# Minibinder variants against UPF0122 protein H0Z39_03105

The target is the UPF0122 protein H0Z39_03105 from Bacillota.

Target sequence: MADEKVLDKFTWINLLYDFYGPLLTGRQRELFELYYKQDLSLGEIAEHHGISRQGVYDTIGRSVASLESYEKKLGLAQRFIRECGDLEEALIILSMPQYCKDENLVRVRDILQRMLEPGPKQ

Starting binder sequence: SLSEEELYELLKALLKRMKREGITEETLDEFFELLRQFGRMSAKAVVDMAKYVMLANQAFKDGDIDSMKSYIDKAIEVLDNQMARERARRRLFN

Co-folded model of the target and the binder:
């Protein structure tokens, strides 16, 4: 059986950025977004910013290291994954045929589905 | 384990101590340890407080005590707002 991860490294790093991006410097955020969000190569980023490819690589590397360090301290991304997984498991259980005829359980399922939906949160 | 009110009081006291005495590696480690234990604080509030404390730490290293104190005050404001929201929630649903 192939070892298939829940999140690949690219997706994981972007999740960390969604939480901890505000803790990076402005330069780190800018270069991170160009590389990880906009899919520019190191050479393209270096050319656009008039700096060396090594400088871009080092800055992005430090950005990723910082994101991982904050996750070790705060655990927000792991908590998010665990909470989403628990909600999805509950939804799978409530989708079993024996529960779909109970109007109250359908209502509970709908409530839980709304908790998983992306939307305005402040 | 500590209640949310106990965590709030400890974290606020720690922030006030940082403002009064400066920031050490030990108080910074304690800050993150306490902050990690909040179960109901929003991720945004956690990150905002961490941001202000890290900015305060850098200001302190730079000898800019006025900026350090200003950043700590902002962290306390985030914490106070979160606790006010939690207390309001309890009144609505108790």

All structures and binding outcomes here are computed predictions, not measurements.

1. The first variant adds p.Val47Ile and p.Ala50Tyr to the starting binder, which is the initial reference (the best design so far). In binder helix 3, Val47 rests against target Tyr20, Pro22 and Leu23, and Ala50 against target Leu23. The predicted effect on binding is neutral, and neither substitution is kept. Ile47 trades target Pro22 for Leu76 and Tyr50 extends to target Tyr70 and Leu74, while binder Arg36 gains target Lys73 and binder Leu35 loses target Leu74. The added bulk seems to redistribute the packing without improving it.

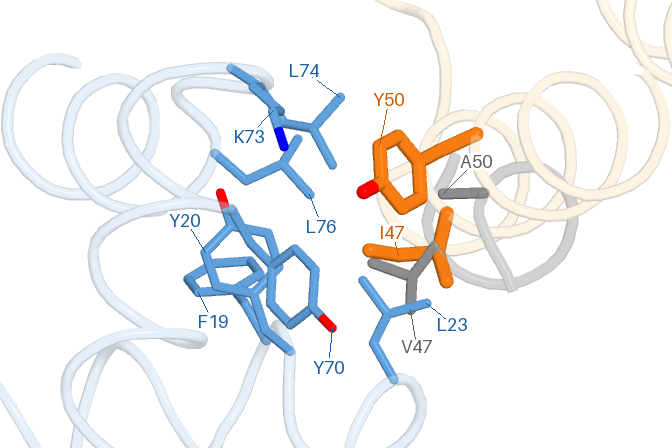
Binder substitutions p.Val47Ile and p.Ala50Tyr near target Tyr20, Leu23, Tyr70, Leu74 and Leu76, with old side chains gray, new ones orange and target residues blue. Only one of the repeated predictions is pictured each time, with dashes for its possible hydrogen bonds; only those that persist from model to model count as bonds in the text.

2. This variant combines p.Phe32Leu and p.Arg85Lys. Phe32, in binder helix 2, lies against target Lys73 and Leu74, while Arg85, in helix 4, has no stable contact with the target. The predicted verdict is a greatly impaired binder, and the reference stands. Leu32 only grazes Lys73 and Leu74, although binder Gly39 gains a backbone hydrogen bond to target Arg79 and binder Met54 settles against target Tyr70. Loss of the broad aromatic surface is the likelier cause, but it is not tested alone.

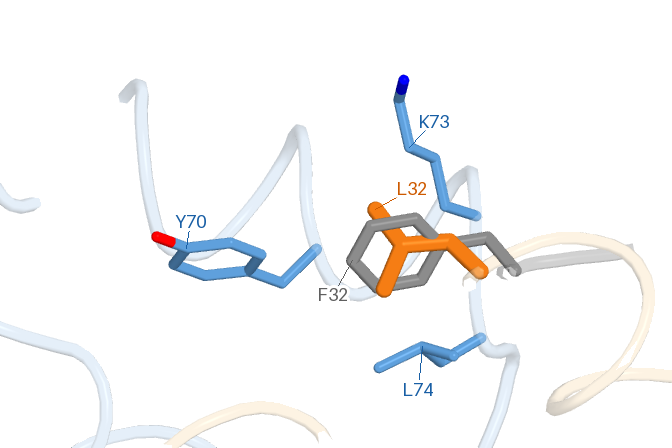
Binder substitution p.Phe32Leu with target Tyr70, Lys73 and Leu74.

3. The substitutions are p.Arg36Glu and p.Val46Ile. Arg36, in binder helix 2, lightly touches target Lys73 and Leu74, and Val46, in helix 3, sits against target Leu74 and Leu76. Once both are introduced, the binder is predicted to become much weaker, so they are dropped. The variant cannot be placed reliably on the target, leaving no contacts to interpret. Isoleucine may crowd a snug site, or the charge reversal may be costly.

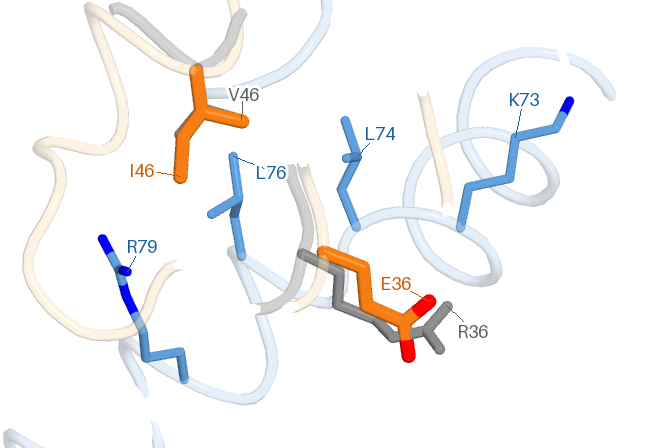
Binder substitutions p.Val46Ile and p.Arg36Glu with target Lys73, Leu74, Leu76 and Arg79.

4. The substitution p.Phe38Leu falls in the loop between binder helices 2 and 3, where the Phe38 backbone hydrogen-bonds to target Arg79. The modelled complex is about as tight as that of the reference, which is retained. Leu38 makes only marginal contact with Arg79, suggesting that neither the ring nor this particular bond is essential.

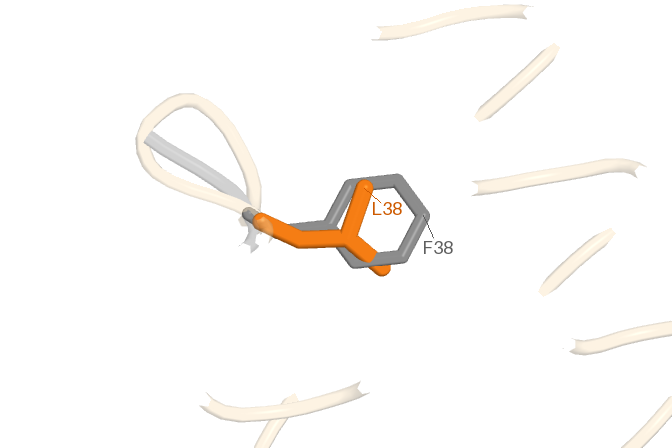
Binder substitution p.Phe38Leu, with no target residue near enough to be drawn.

5. This variant carries p.Val47Asn alone, replacing the binder valine that meets target Tyr20, Pro22 and Leu23. The computed effect is strongly unfavorable for binding, and Val47 stays. No dependable bound arrangement emerges. Asparagine is near valine in size but polar, and probably suits this hydrophobic patch poorly, whereas the nonpolar isoleucine is tolerated in variant 1.

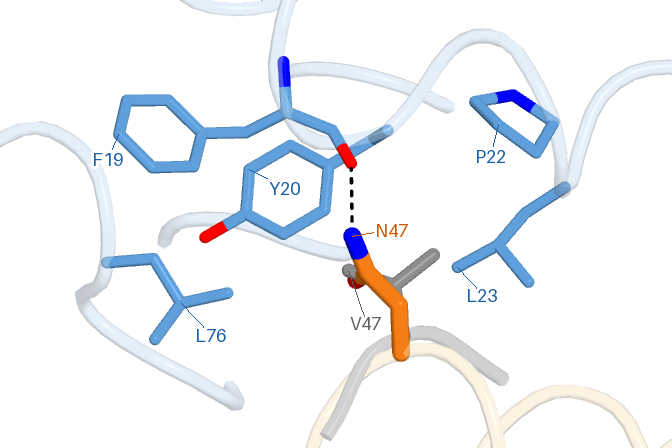
Binder substitution p.Val47Asn with target Phe19, Tyr20, Pro22, Leu23 and Leu76.

6. Here p.Phe32Gln accompanies p.Ala50Ile. Binder Phe32 covers target Lys73 and Leu74, and binder Ala50 touches target Leu23. The prediction is a severely impaired binder, and both substitutions are discarded. The binding geometry is uncertain. As in variant 2, removing the Phe32 ring coincides with a large setback, though a branched side chain at position 50 could also contribute.

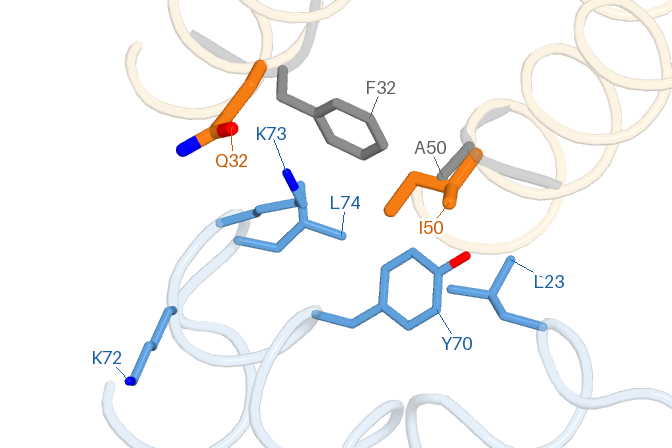
The p.Phe32Gln and p.Ala50Ile variant laid onto the reference pose, with target Leu23, Tyr70, Lys73 and Leu74.

7. This variant pairs p.Arg36Gln with p.Ala50Tyr. Binder Arg36 brushes target Lys73 and Leu74, and binder Ala50 contacts target Leu23. With the pair in place, predicted binding becomes far weaker, and the reference is unchanged. There is no trustworthy pose to explain why. Tyr50 is tolerated alongside Ile47 in variant 1, so either its fit depends on its neighbors or glutamine is a poor choice at position 36.

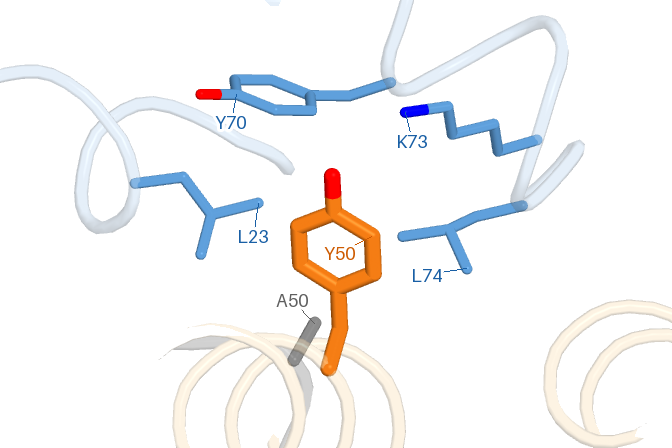
Binder substitution p.Ala50Tyr with target Leu23, Tyr70, Lys73 and Leu74.

8. The substitutions p.Val47Phe and p.Ala50Met enlarge binder residues that both touch target Leu23, with Val47 also meeting target Tyr20 and Pro22. The complex is predicted to be much less tight than that of the reference, and neither is kept. The variant has no well-defined position on the target. Two large side chains a helical turn apart may overfill the space around Leu23, even though both are hydrophobic.

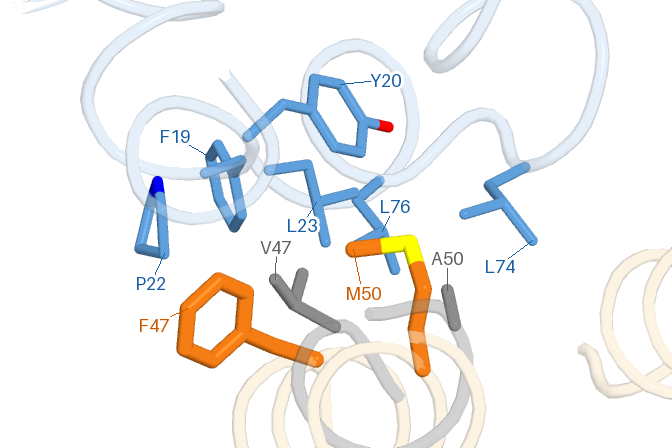
Binder substitutions p.Val47Phe and p.Ala50Met with target Tyr20, Pro22, Leu23, Leu74 and Leu76.

9. This variant combines p.Met54Glu and p.Gln82Glu. Met54, in binder helix 3, just reaches target Tyr70, and Gln82, in helix 4, makes no lasting target contact. The predicted effect is favorable for binding, and the variant becomes the reference. Glu54 hydrogen-bonds to Tyr70, while Glu82 remains outside the interface. A carboxylate is a good acceptor for a tyrosine hydroxyl, making Glu54 the plausible source of the gain, although the two substitutions are not separated.

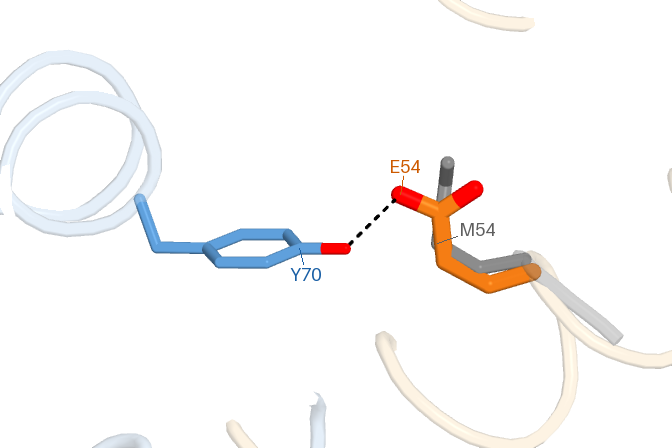
Binder substitution p.Met54Glu with target Tyr70.

10. The substitutions are p.Leu35Arg and p.Met41Gln. In the reference, Leu35 of binder helix 2 leans on target Leu74, and the backbone of binder loop residue Met41 hydrogen-bonds to target Arg79. The computed verdict is a greatly impaired binder, and both are dropped. No reliable complex is obtained. Placing a charge against the nonpolar Leu74 is a likely penalty, but a cost from Gln41 cannot be excluded.

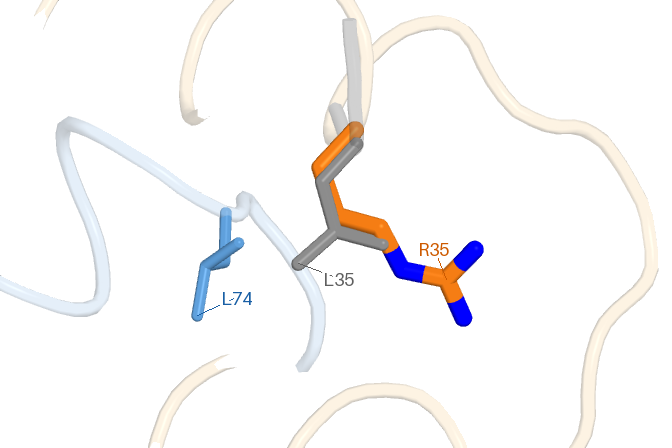
Binder substitution p.Leu35Arg with target Leu74.

11. Both p.Glu33Ser and p.Arg36Gly lie in binder helix 2. Glu33 has no consistent target contact, while Arg36 rests on target Leu74 in the current reference. Once they are introduced, the binder is predicted to bind more tightly, and both are carried forward. Ser33 also stays clear of the target, and Gly36 only skims target Lys73 and Leu74, so the contacts do not explain the gain. Removing a long, positive side chain near Lys73 may relieve crowding or repulsion, though Ser33 could share the credit.

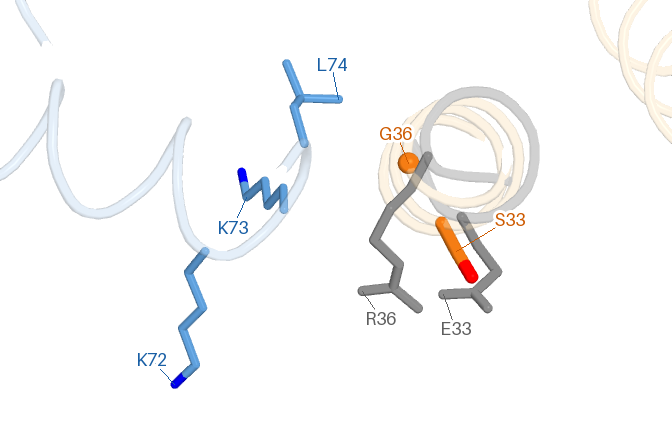
Binder substitutions p.Arg36Gly and p.Glu33Ser with target Lys72, Lys73 and Leu74.

12. The substitution p.Lys51Arg changes a residue of binder helix 3 that lies against target Leu23. The variant is expected to bind about as tightly as the reference, so Lys51 stays. Arg51 keeps the Leu23 contact and adds target Pro22. Both side chains have a nonpolar stem and a charged tip, and the stem is probably what this site uses.

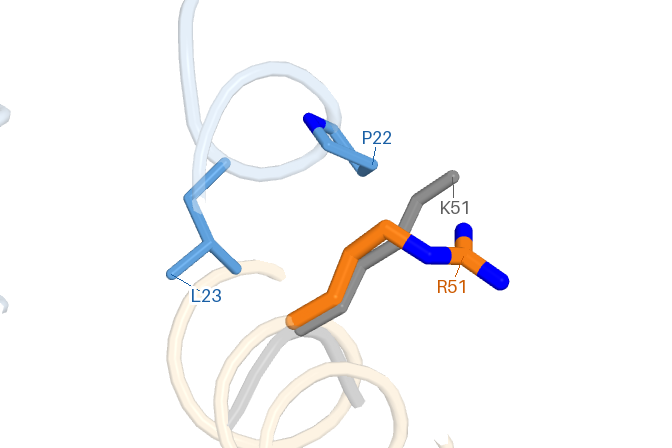
Binder substitution p.Lys51Arg with target Pro22 and Leu23.

13. This variant pairs p.Met41Phe with p.Glu54Met. Binder Met41 hydrogen-bonds through its backbone to target Arg79, and binder Glu54 hydrogen-bonds to target Tyr70. The modelled effect is unfavorable for binding, and the reference stands. Phe41 preserves the backbone bond, while Met54 replaces the Tyr70 bond with nonpolar contact to target Leu23 and Tyr70. The polar interaction may be worth more than that packing, although the ring at position 41 may carry its own cost.

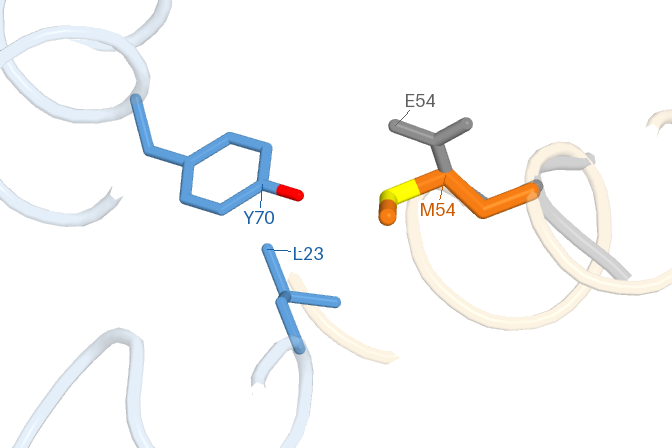
Binder substitution p.Glu54Met with target Leu23 and Tyr70.

14. The substitution p.Gly39Glu sits in the binder loop, where the Gly39 backbone hydrogen-bonds to target Arg79. The predicted verdict is an improved binder, which becomes the reference. Glu39 makes the same backbone bond, so no new contact accounts for the gain, which belongs to this substitution alone. A negative charge near Arg79 may add attraction, or replacing glycine may steady the loop.

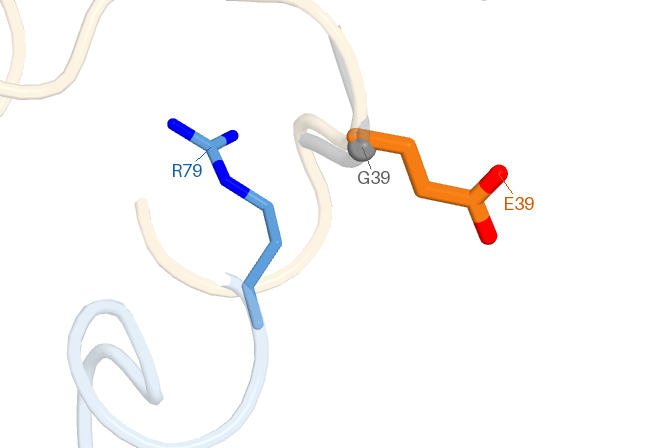
Binder substitution p.Gly39Glu with target Arg79.

15. Here p.Met41Tyr accompanies p.Glu54Met. In the reference, the binder Met41 backbone still bonds to target Arg79, and binder Glu54 to target Tyr70. With both introduced, predicted binding becomes far weaker, and neither is kept. Tyr41 retains the backbone bond, and Met54 again lies against target Leu23 and Tyr70 without a hydrogen bond. This fits a preference for Glu54, but the contacts do not show why the drop exceeds that of variant 13, which differs in both residue 41 and its reference.

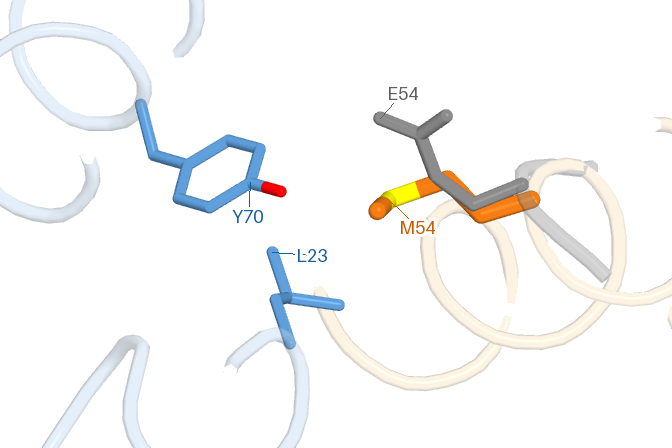
Binder substitution p.Glu54Met beside target Leu23 and Tyr70.

16. This variant combines p.Gly36Lys and p.Glu39Gly. Binder Gly36 makes glancing contact with target Lys73 and Leu74, and the binder Glu39 backbone bonds to target Arg79. The complex is predicted to be less tight than that of the reference, and both substitutions are dropped. Lys36 hydrogen-bonds to the backbone of target Lys72 and lies along Lys73 and Leu74, while Gly39 keeps the Arg79 bond. Undoing the gain of variant 14 may be explanation enough, though a positive charge beside the target lysines could add to the loss.

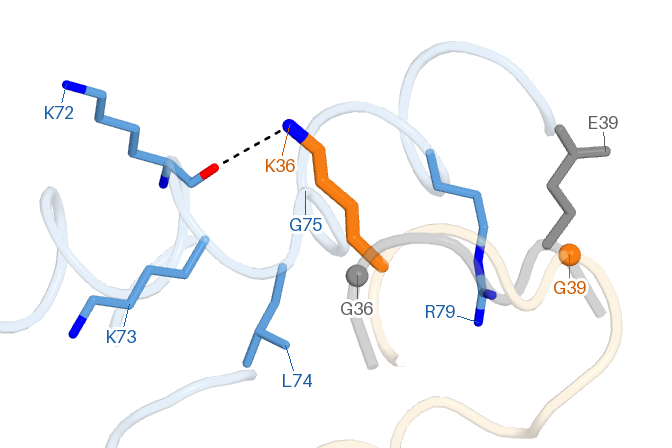
Binder substitutions p.Gly36Lys and p.Glu39Gly with target Lys72, Lys73, Leu74 and Arg79.

The best design overall is variant 14, which carries p.Glu33Ser, p.Arg36Gly, p.Gly39Glu, p.Met54Glu and p.Gln82Glu. It is predicted to bind far better than the starting binder, and its interface is modelled with confidence.

Final binder sequence: SLSEEELYELLKALLKRMKREGITEETLDEFFSLLGQFERMSAKAVVDMAKYVELANQAFKDGDIDSMKSYIDKAIEVLDNEMARERARRRLFN

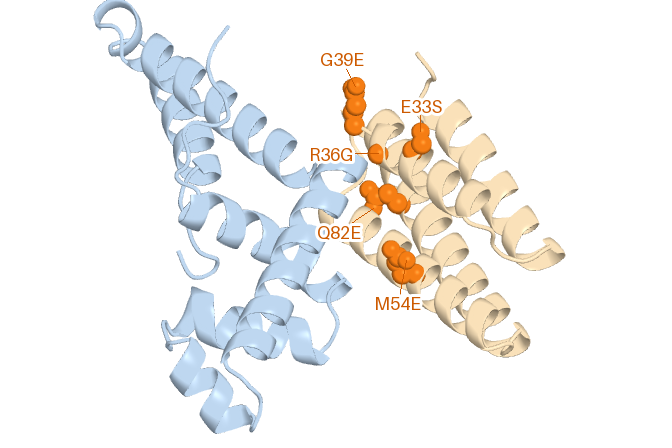
The whole final complex, with the target pale blue, the binder pale orange and side chains that differ from the start as orange spheres.

Against this target, the predictions favor a closely fitted hydrophobic center. In binder helix 2, that means an aromatic Phe32 against target Tyr70, Lys73 and Leu74, and a nonpolar Leu35 against Leu74. In helix 3, it means compact nonpolar side chains: Ala43 on target Phe19 and Leu76, Val46 on target Leu74 and Leu76, Val47 on target Pro22 and Leu23, and Ala50 on target Leu23. Lysine and arginine serve about equally at binder position 51.

Around that center, the predictions favor a binder loop whose backbone at positions 39 and 41 bonds to target Arg79, with glutamate at 39. They also favor a glutamate at binder position 54 to bond with target Tyr70, and glycine at binder position 36, though each is tested only alongside another substitution. They argue against losing the Phe32 ring, placing polar or charged residues at binder positions 35 or 47, putting large side chains at both 47 and 50, and pairing an aromatic residue at 41 with the loss of Glu54. Of these liabilities, only asparagine at 47 is tested in isolation. Extra contacts alone do not ensure tighter predicted binding.